Redesigning a nanobody against the SIDD carrier domain

The target is the carrier domain of nonribosomal peptide synthetase SIDD from Beauveria bassiana: EPETDAEKKLAHAWQLVLASSSPVYKASSFFGLGGDSLRAMKLVSAAREQGLGLTVADIFNNPTLSAMANKSTSIS

The starting nanobody, numbered sequentially along its chain, is: QVQLQESGGGLVQAGGSLRLSCAASGNIFSRLNMGWYRQAPGKEREFVAAIDSGGIPVYADSVKGRFTISRDNAKNTVYLQMNSLKPEDTAVYYCASINLDYWGQGTQVTVSS

Computed backbone of the complex, before any changes:
Amino acid sequence: EPETDAEKKLAHAWQLVLASSSPVYKASSFFGLGGDSLRAMKLVSAAREQGLGLTVADIFNNPTLSAMANKSTSIS
Amino acid sequence: QVQLQESGGGLVQAGGSLRLSCAASGNIFSRLNMGWYRQAPGKEREFVAAIDSGGIPVYADSVKGRFTISRDNAKNTVYLQMNSLKPEDTAVYYCASINLDYWGQGTQVTVSS
Repeated sequence: EPETDAEKKLAHAWQLVLASSSPVYKASSFFGLGGDSLRAMKLVSAAREQGLGLTVADIFNNPTLSAMANKSTSIS
Repeated sequence: QVQLQESGGGLVQAGGSLRLSCAASGNIFSRLNMGWYRQAPGKEREFVAAIDSGGIPVYADSVKGRFTISRDNAKNTVYLQMNSLKPEDTAVYYCASINLDYWGQGTQVTVSS
């Protein structure tokens, strides 16, 4: 389950983008939960709304919640 | 099961172009979201481009404007058109499904200055 602030914020952003009631865990894969190219682009925006900076490359290189959160940056 | 085979790599001078192809076996290709990744010696694998089953592309910032991904579902093939190549594009290029279940063997691209 999500533990860090970044993981919790990112899990929320994932659920919004994926339009899914499925739980998001640290090892969950964005693409395993139904993510695709369009949803990855939407996730960049949704994460920014949560105060997290991500690139599309970060998402594809680090598709699990924990790895993706680790690559994210805090936006003031 | 899907098997992926890349082709089209080679040696090219900076500013040149190459077109990579990825042939897929099996009949589920049209439902797969496909991508290109690359790995230079001593570096981590990095995302280059992806195209979903509906044909929507996405690119890493480092290649946007220079590379174009496309697919031809009738031929079970995904393509990467690489223009304005730079020495930093030198890598082994891999075709993969974006869920990372299926990977090709890789094709070497070398860009000389």

Every structure and outcome here is a computed prediction, not a measurement.

The first candidate puts alanine in place of the binder's Leu100, in CDR3, and scores level with the starting design. Neither side chain keeps a steady hold on the target, which probably explains why trimming it matters so little. The leucine stays.

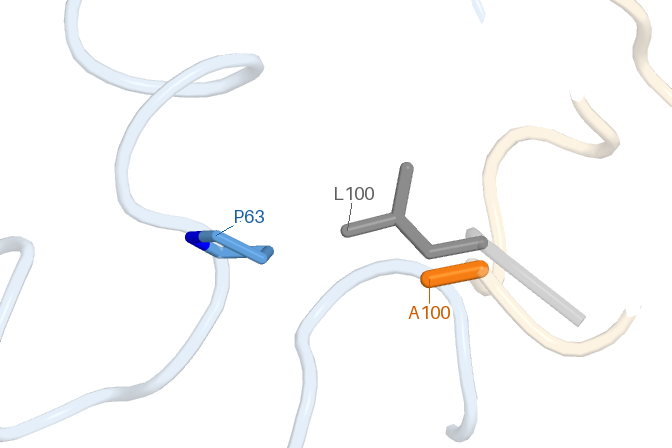
Alanine in place of Leu100 near the target's Pro63, with the old side chain gray, the new one orange and target residues blue. In every panel, a dashed line is a polar contact in that particular model; the text follows the consensus of the predictions, so the two can differ.

Tryptophan in place of Pro57, in CDR2, scores above the starting design and is carried forward. Both residues only graze the target's Met41, but their neighbors change: the binder's Asp52 gains hydrogen bonds to the target's Ser37, and its Asn99 settles against the target's Phe31. Proline restricts the backbone, so removing it may let the loop sit better.

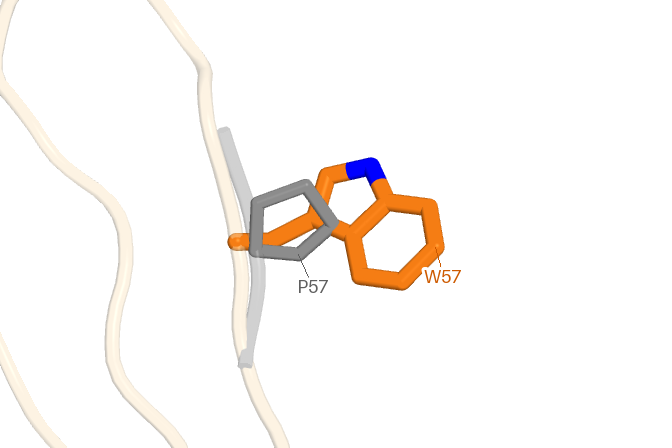
Tryptophan in place of Pro57, with no target residue close enough to draw.

Next come two CDR3 mutations, valine in place of Ile98 and phenylalanine in place of Leu100. The pair scores below the best design so far. Valine still meets the target's Phe31 and Phe60 but no longer reaches its Asp36, while phenylalanine leans on its Pro63. New hydrogen bonds appear elsewhere, but those from the binder's Asp52 to the target's Ser37 vanish. Neither mutation can be blamed alone.

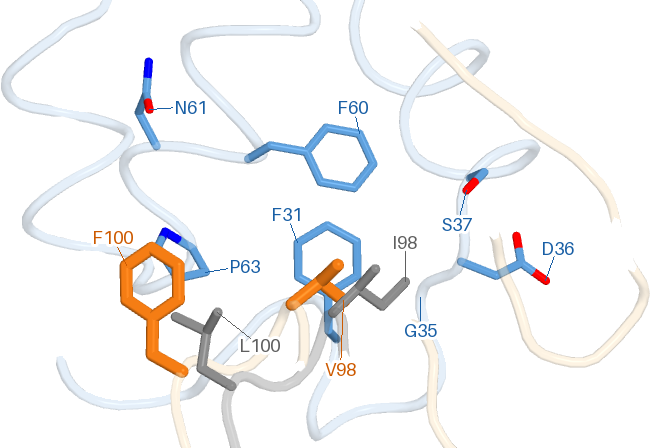
Valine at 98 and phenylalanine at 100, with target residues including Phe31, Asp36, Phe60 and Pro63.

With methionine in place of Asn33, in CDR1, the candidate scores below the best design so far. Asparagine merely brushed the target's Gly35 and Asp36, whereas the long, flexible methionine lies against its Phe31, Asp36, Ser37 and Phe60. The cost may lie in CDR2, where Asp52 loses part of its grip on the target's Ser37 and Val58 loses the target's Met41.

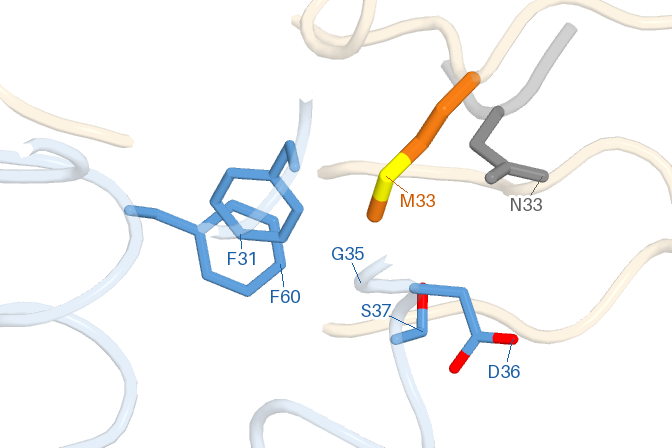
Methionine in place of Asn33, with the target's Phe31, Gly35, Asp36, Ser37 and Phe60.

Tyrosine in place of Asp52, together with glutamate in place of Val58, scores far below the best design so far. The complex can no longer be placed reliably, so the new contacts are unknown. Valine sat among the target's Ser37, Met41, Val56 and Phe60, a mostly oily patch where a charge would likely be unwelcome, though the bulky tyrosine could also be responsible.

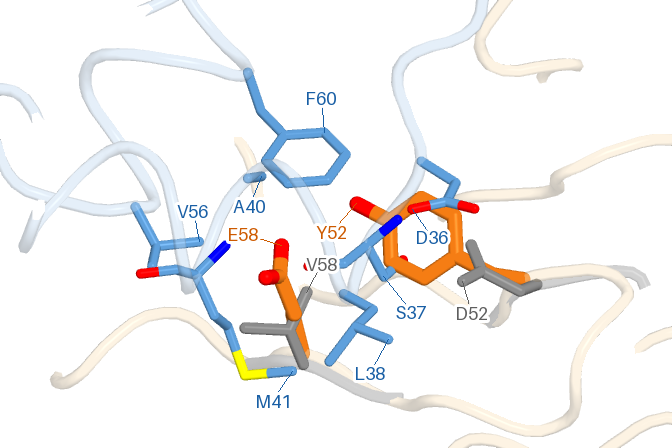
Tyrosine at 52 and glutamate at 58, laid onto the earlier pose beside target residues including Asp36, Ser37, Met41 and Phe60.

Another candidate combines tyrosine in place of Val58 with valine in place of Ile98, and scores far below the best design so far. Tyrosine keeps the target's Met41, Val56 and Phe60 but loses its Ser37, and the shorter residue at 98 again misses its Asp36. The ring may be too large for the site, although the two effects cannot be separated.

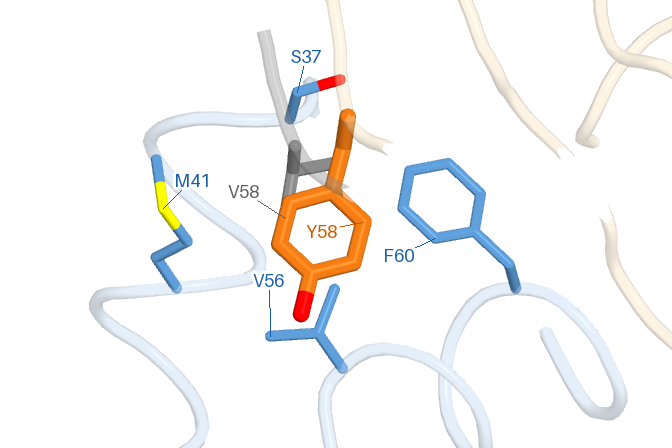
Tyrosine in place of Val58, with the target's Ser37, Met41, Val56 and Phe60.

Threonine in place of Ala50, in CDR2, scores far below the best design so far. It retains alanine's contact with the target's Phe60 and even adds a hydrogen bond to its Ser37. The contacts do not explain the drop; perhaps there is too little room for a branched side chain.

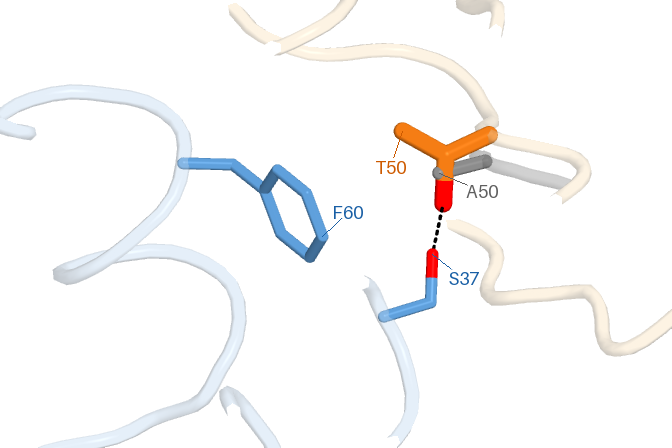
Threonine in place of Ala50, with the target's Ser37 and Phe60.

Asparagine in place of Asp52 scores above the best design so far and is kept. Aspartate held a negative charge close to the target's Asp36, which is also negative. Asparagine has nearly the same shape but is neutral, and its amide donates a hydrogen bond to Asp36, so a likely repulsion becomes an attraction. The backbones of the binder's Asn52 and Ile56 now bond to the target's Ser37, and the binder's Asn99 bonds to the target's backbone at Phe31 and Gly35.

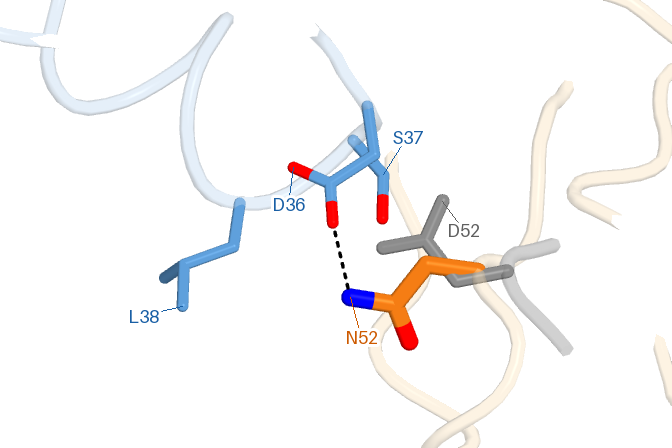
Asparagine in place of Asp52, with the target's Asp36, Ser37 and Leu38.

When phenylalanine goes in place of Val58, the candidate scores below this new best design. The ring touches the target's Met41 and Val56 but gives up its Ser37 and Phe60. The binder's Asn52 loses its bond to Ser37, and Asn99 loses its hydrogen bonds too, as though the extra bulk shifts the whole nanobody.

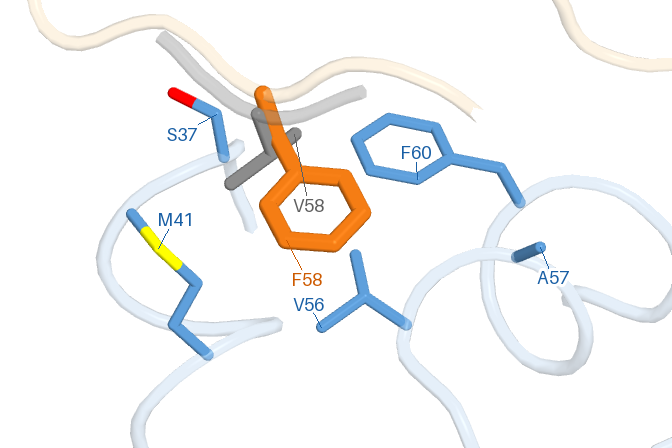
Phenylalanine in place of Val58, with the target's Ser37, Met41, Val56, Ala57 and Phe60.

Glutamate in place of Trp57 scores about even with the best design so far, and tryptophan stays. Both only skim the target. That such different side chains do equally well suggests the earlier gain came from removing proline.

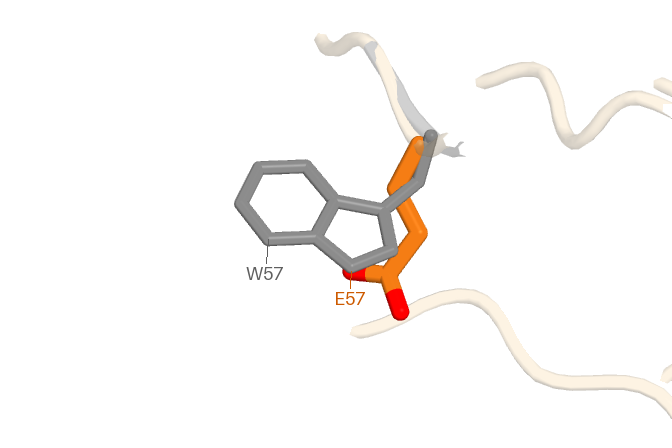
Glutamate in place of Trp57, with no target residue near enough to show.

Isoleucine in place of Val58 scores below the best design so far. It meets the same target residues as valine, Ser37, Met41, Val56 and Phe60, so the contacts give no reason. A fit too snug for an extra carbon is one possibility.

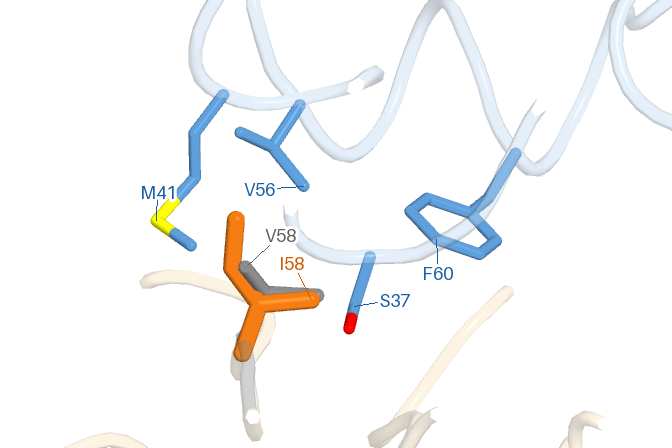
Isoleucine in place of Val58, with the target's Ser37, Met41, Val56 and Phe60.

With leucine in place of Val58, the candidate scores far below the best design so far, and no dependable arrangement of the complex emerges. Leucine is hydrophobic like valine, but is longer and branches farther from the backbone. Size and shape evidently count here as well as oiliness.

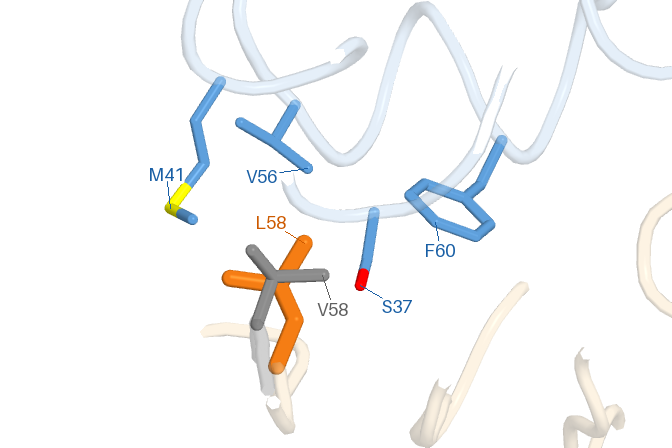
Leucine in place of Val58, with the target's Ser37, Met41, Val56 and Phe60.

Isoleucine in place of Asn52 scores far below the best design so far, leaving the nanobody's position uncertain. Its side chain cannot replace asparagine's hydrogen bond to the target's Asp36, and a hydrocarbon is probably a poor neighbor for that charged group.

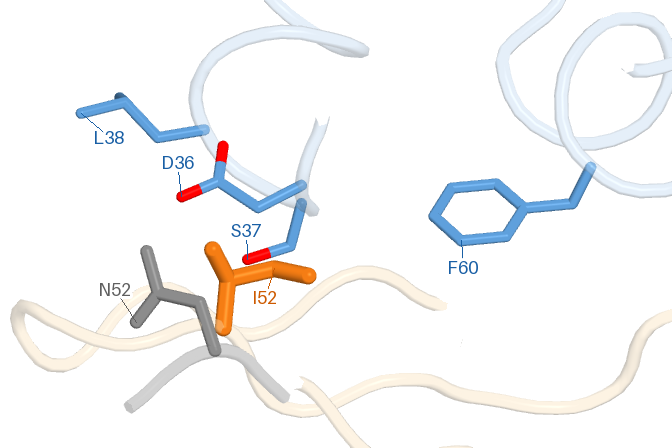
Isoleucine in place of Asn52, laid onto the earlier pose with the target's Asp36, Ser37, Leu38 and Phe60.

Leucine in place of Ile56, in CDR2, scores far below the best design so far. It keeps the backbone hydrogen bond to the target's Ser37 and the contact with its Leu38, and spreads onto Ser37 and Met41. Meanwhile the binder's Asn99 trades its hydrogen bonds for simple contact with the target's Phe31. These changes do not clearly account for so large a fall.

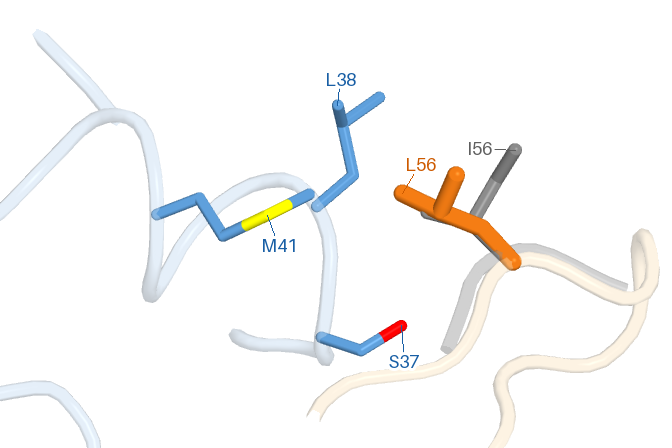
Leucine in place of Ile56, with the target's Ser37, Leu38 and Met41.

Threonine in place of Ile56, paired with proline in place of Ile98, scores on a par with the best design so far and is not adopted. Threonine preserves isoleucine's contacts with the target's Ser37 and Leu38, perhaps because both branch right next to the backbone. Proline keeps the target's Phe31 but loses its Phe60. The binder's Asn99 again sheds its hydrogen bonds, so that loss alone is unlikely to explain the leucine result.

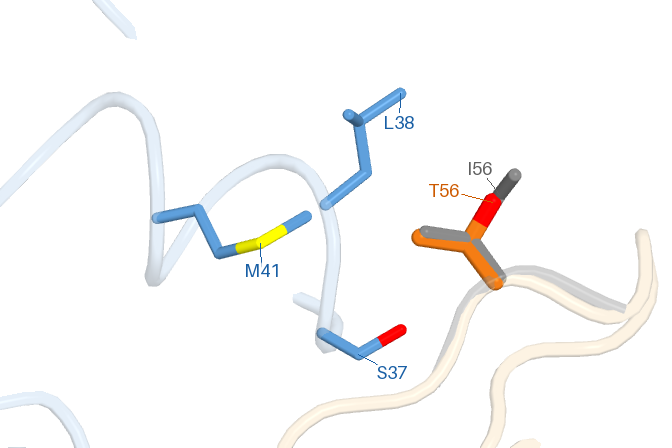
Threonine in place of Ile56, with the target's Ser37, Leu38 and Met41.

The next candidate has threonine in place of Ile56 and glutamine in place of Asn99, in CDR3. It scores about the same as the best design so far, which stands. Threonine holds its contacts as before, while glutamine gives up asparagine's bonds to the target's backbone and only brushes its Phe31. Those bonds appear dispensable.

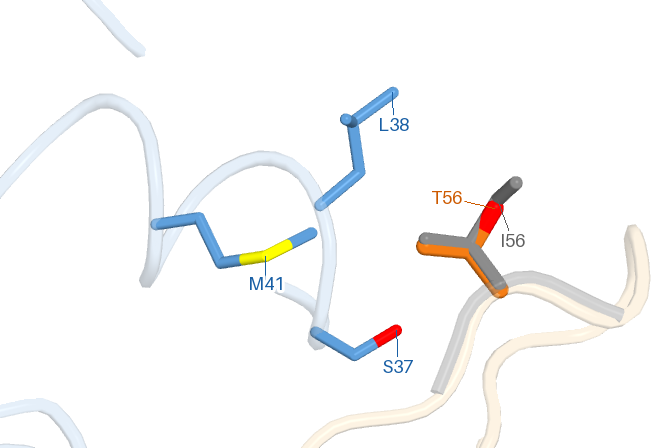
Threonine in place of Ile56 in this pairing, beside the target's Ser37, Leu38 and Met41.

Tyrosine in place of Ile51, in CDR2, scores far below the best design so far and yields no trustworthy model of the complex. Isoleucine hardly meets the target, just grazing its Ser37. This residue usually points into a nanobody's core, so a large ring may distort the loop from within.

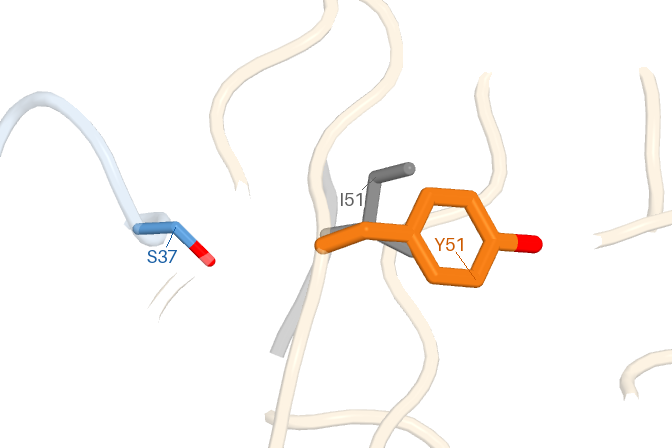
Tyrosine in place of Ile51, with the target's Ser37.

Glycine in place of Ile56, with proline in place of Trp57, scores far below the best design so far. Glycine keeps the backbone bond to the target's Ser37 but has no side chain to meet its Leu38, and the restored proline makes no lasting contact. The binder's Asn52 also loses its hydrogen bond to the target's Asp36. Either mutation could be unsettling CDR2.

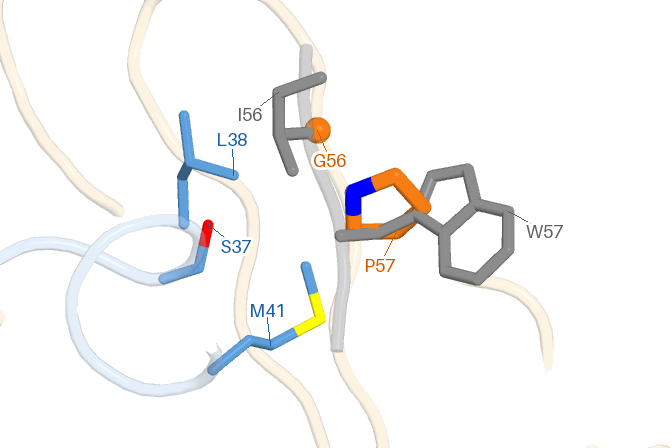
Glycine at 56 and proline at 57, with the target's Ser37, Leu38 and Met41.

Methionine in place of Asn33, combined with glutamine in place of Asn99, scores above the best design so far and is kept. Methionine again fills in against the target's Phe31, Asp36, Ser37 and Phe60. Glutamine rests on the target's Phe31 instead of bonding to its backbone, and retains the hydrogen bond to its Gly35. This time the CDR2 contacts survive. Methionine fared poorly earlier, when the binder had Asp52 and Asn99, so its value seems to depend on its neighbors, and neither mutation can take sole credit.

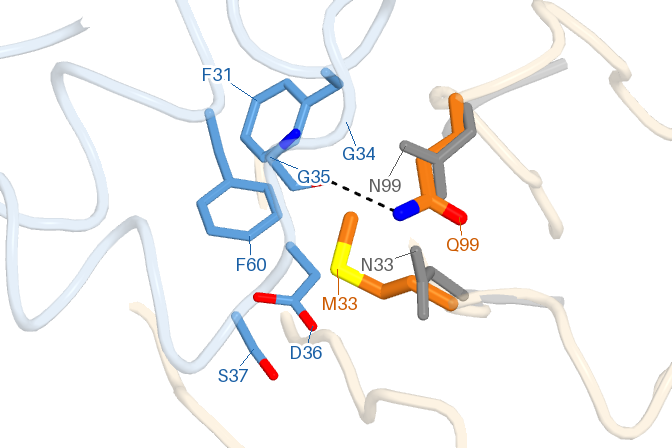
Methionine at 33 and glutamine at 99, with the target's Phe31, Gly34, Gly35, Asp36, Ser37 and Phe60.

That candidate is the best overall. Carrying Met33, Asn52, Trp57 and Gln99, it scores far above the starting design, and its interface is predicted with confidence.

Its sequence is: QVQLQESGGGLVQAGGSLRLSCAASGNIFSRLMMGWYRQAPGKEREFVAAINSGGIWVYADSVKGRFTISRDNAKNTVYLQMNSLKPEDTAVYYCASIQLDYWGQGTQVTVSS

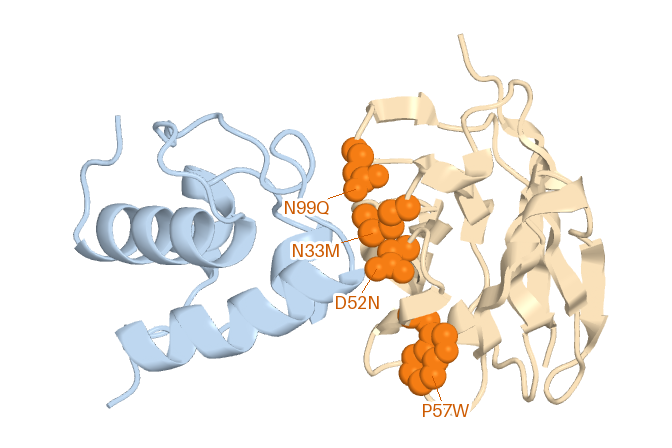
The final complex, with the target pale blue, the binder pale orange and the side chains that differ from the start as orange spheres.

The predictions favor a binder that surrounds the target's helical Phe60 with hydrophobic side chains, here Met33, Phe47, Ala50, Val58 and Ile98. The binder's framework adds hydrogen bonds, from Tyr37 to the target's backbone at Phe60 and from the backbone of Phe47 to the target's Asn61. Along the target's loop from Phe31 to Asp36, the favored arrangement is a neutral hydrogen bond donor, asparagine, at binder position 52, with methionine at 33 accompanied by glutamine at 99.

Binder positions 50 and 58 do best staying small, as alanine and valine. Position 56 suits isoleucine and appears to accept threonine, both reaching the target's Leu38, while 57 takes very different side chains but does less well as proline. The predictions argue against a negative charge or a hydrophobic side chain at 52, leucine at 56, and added bulk at 50, 51 or 58.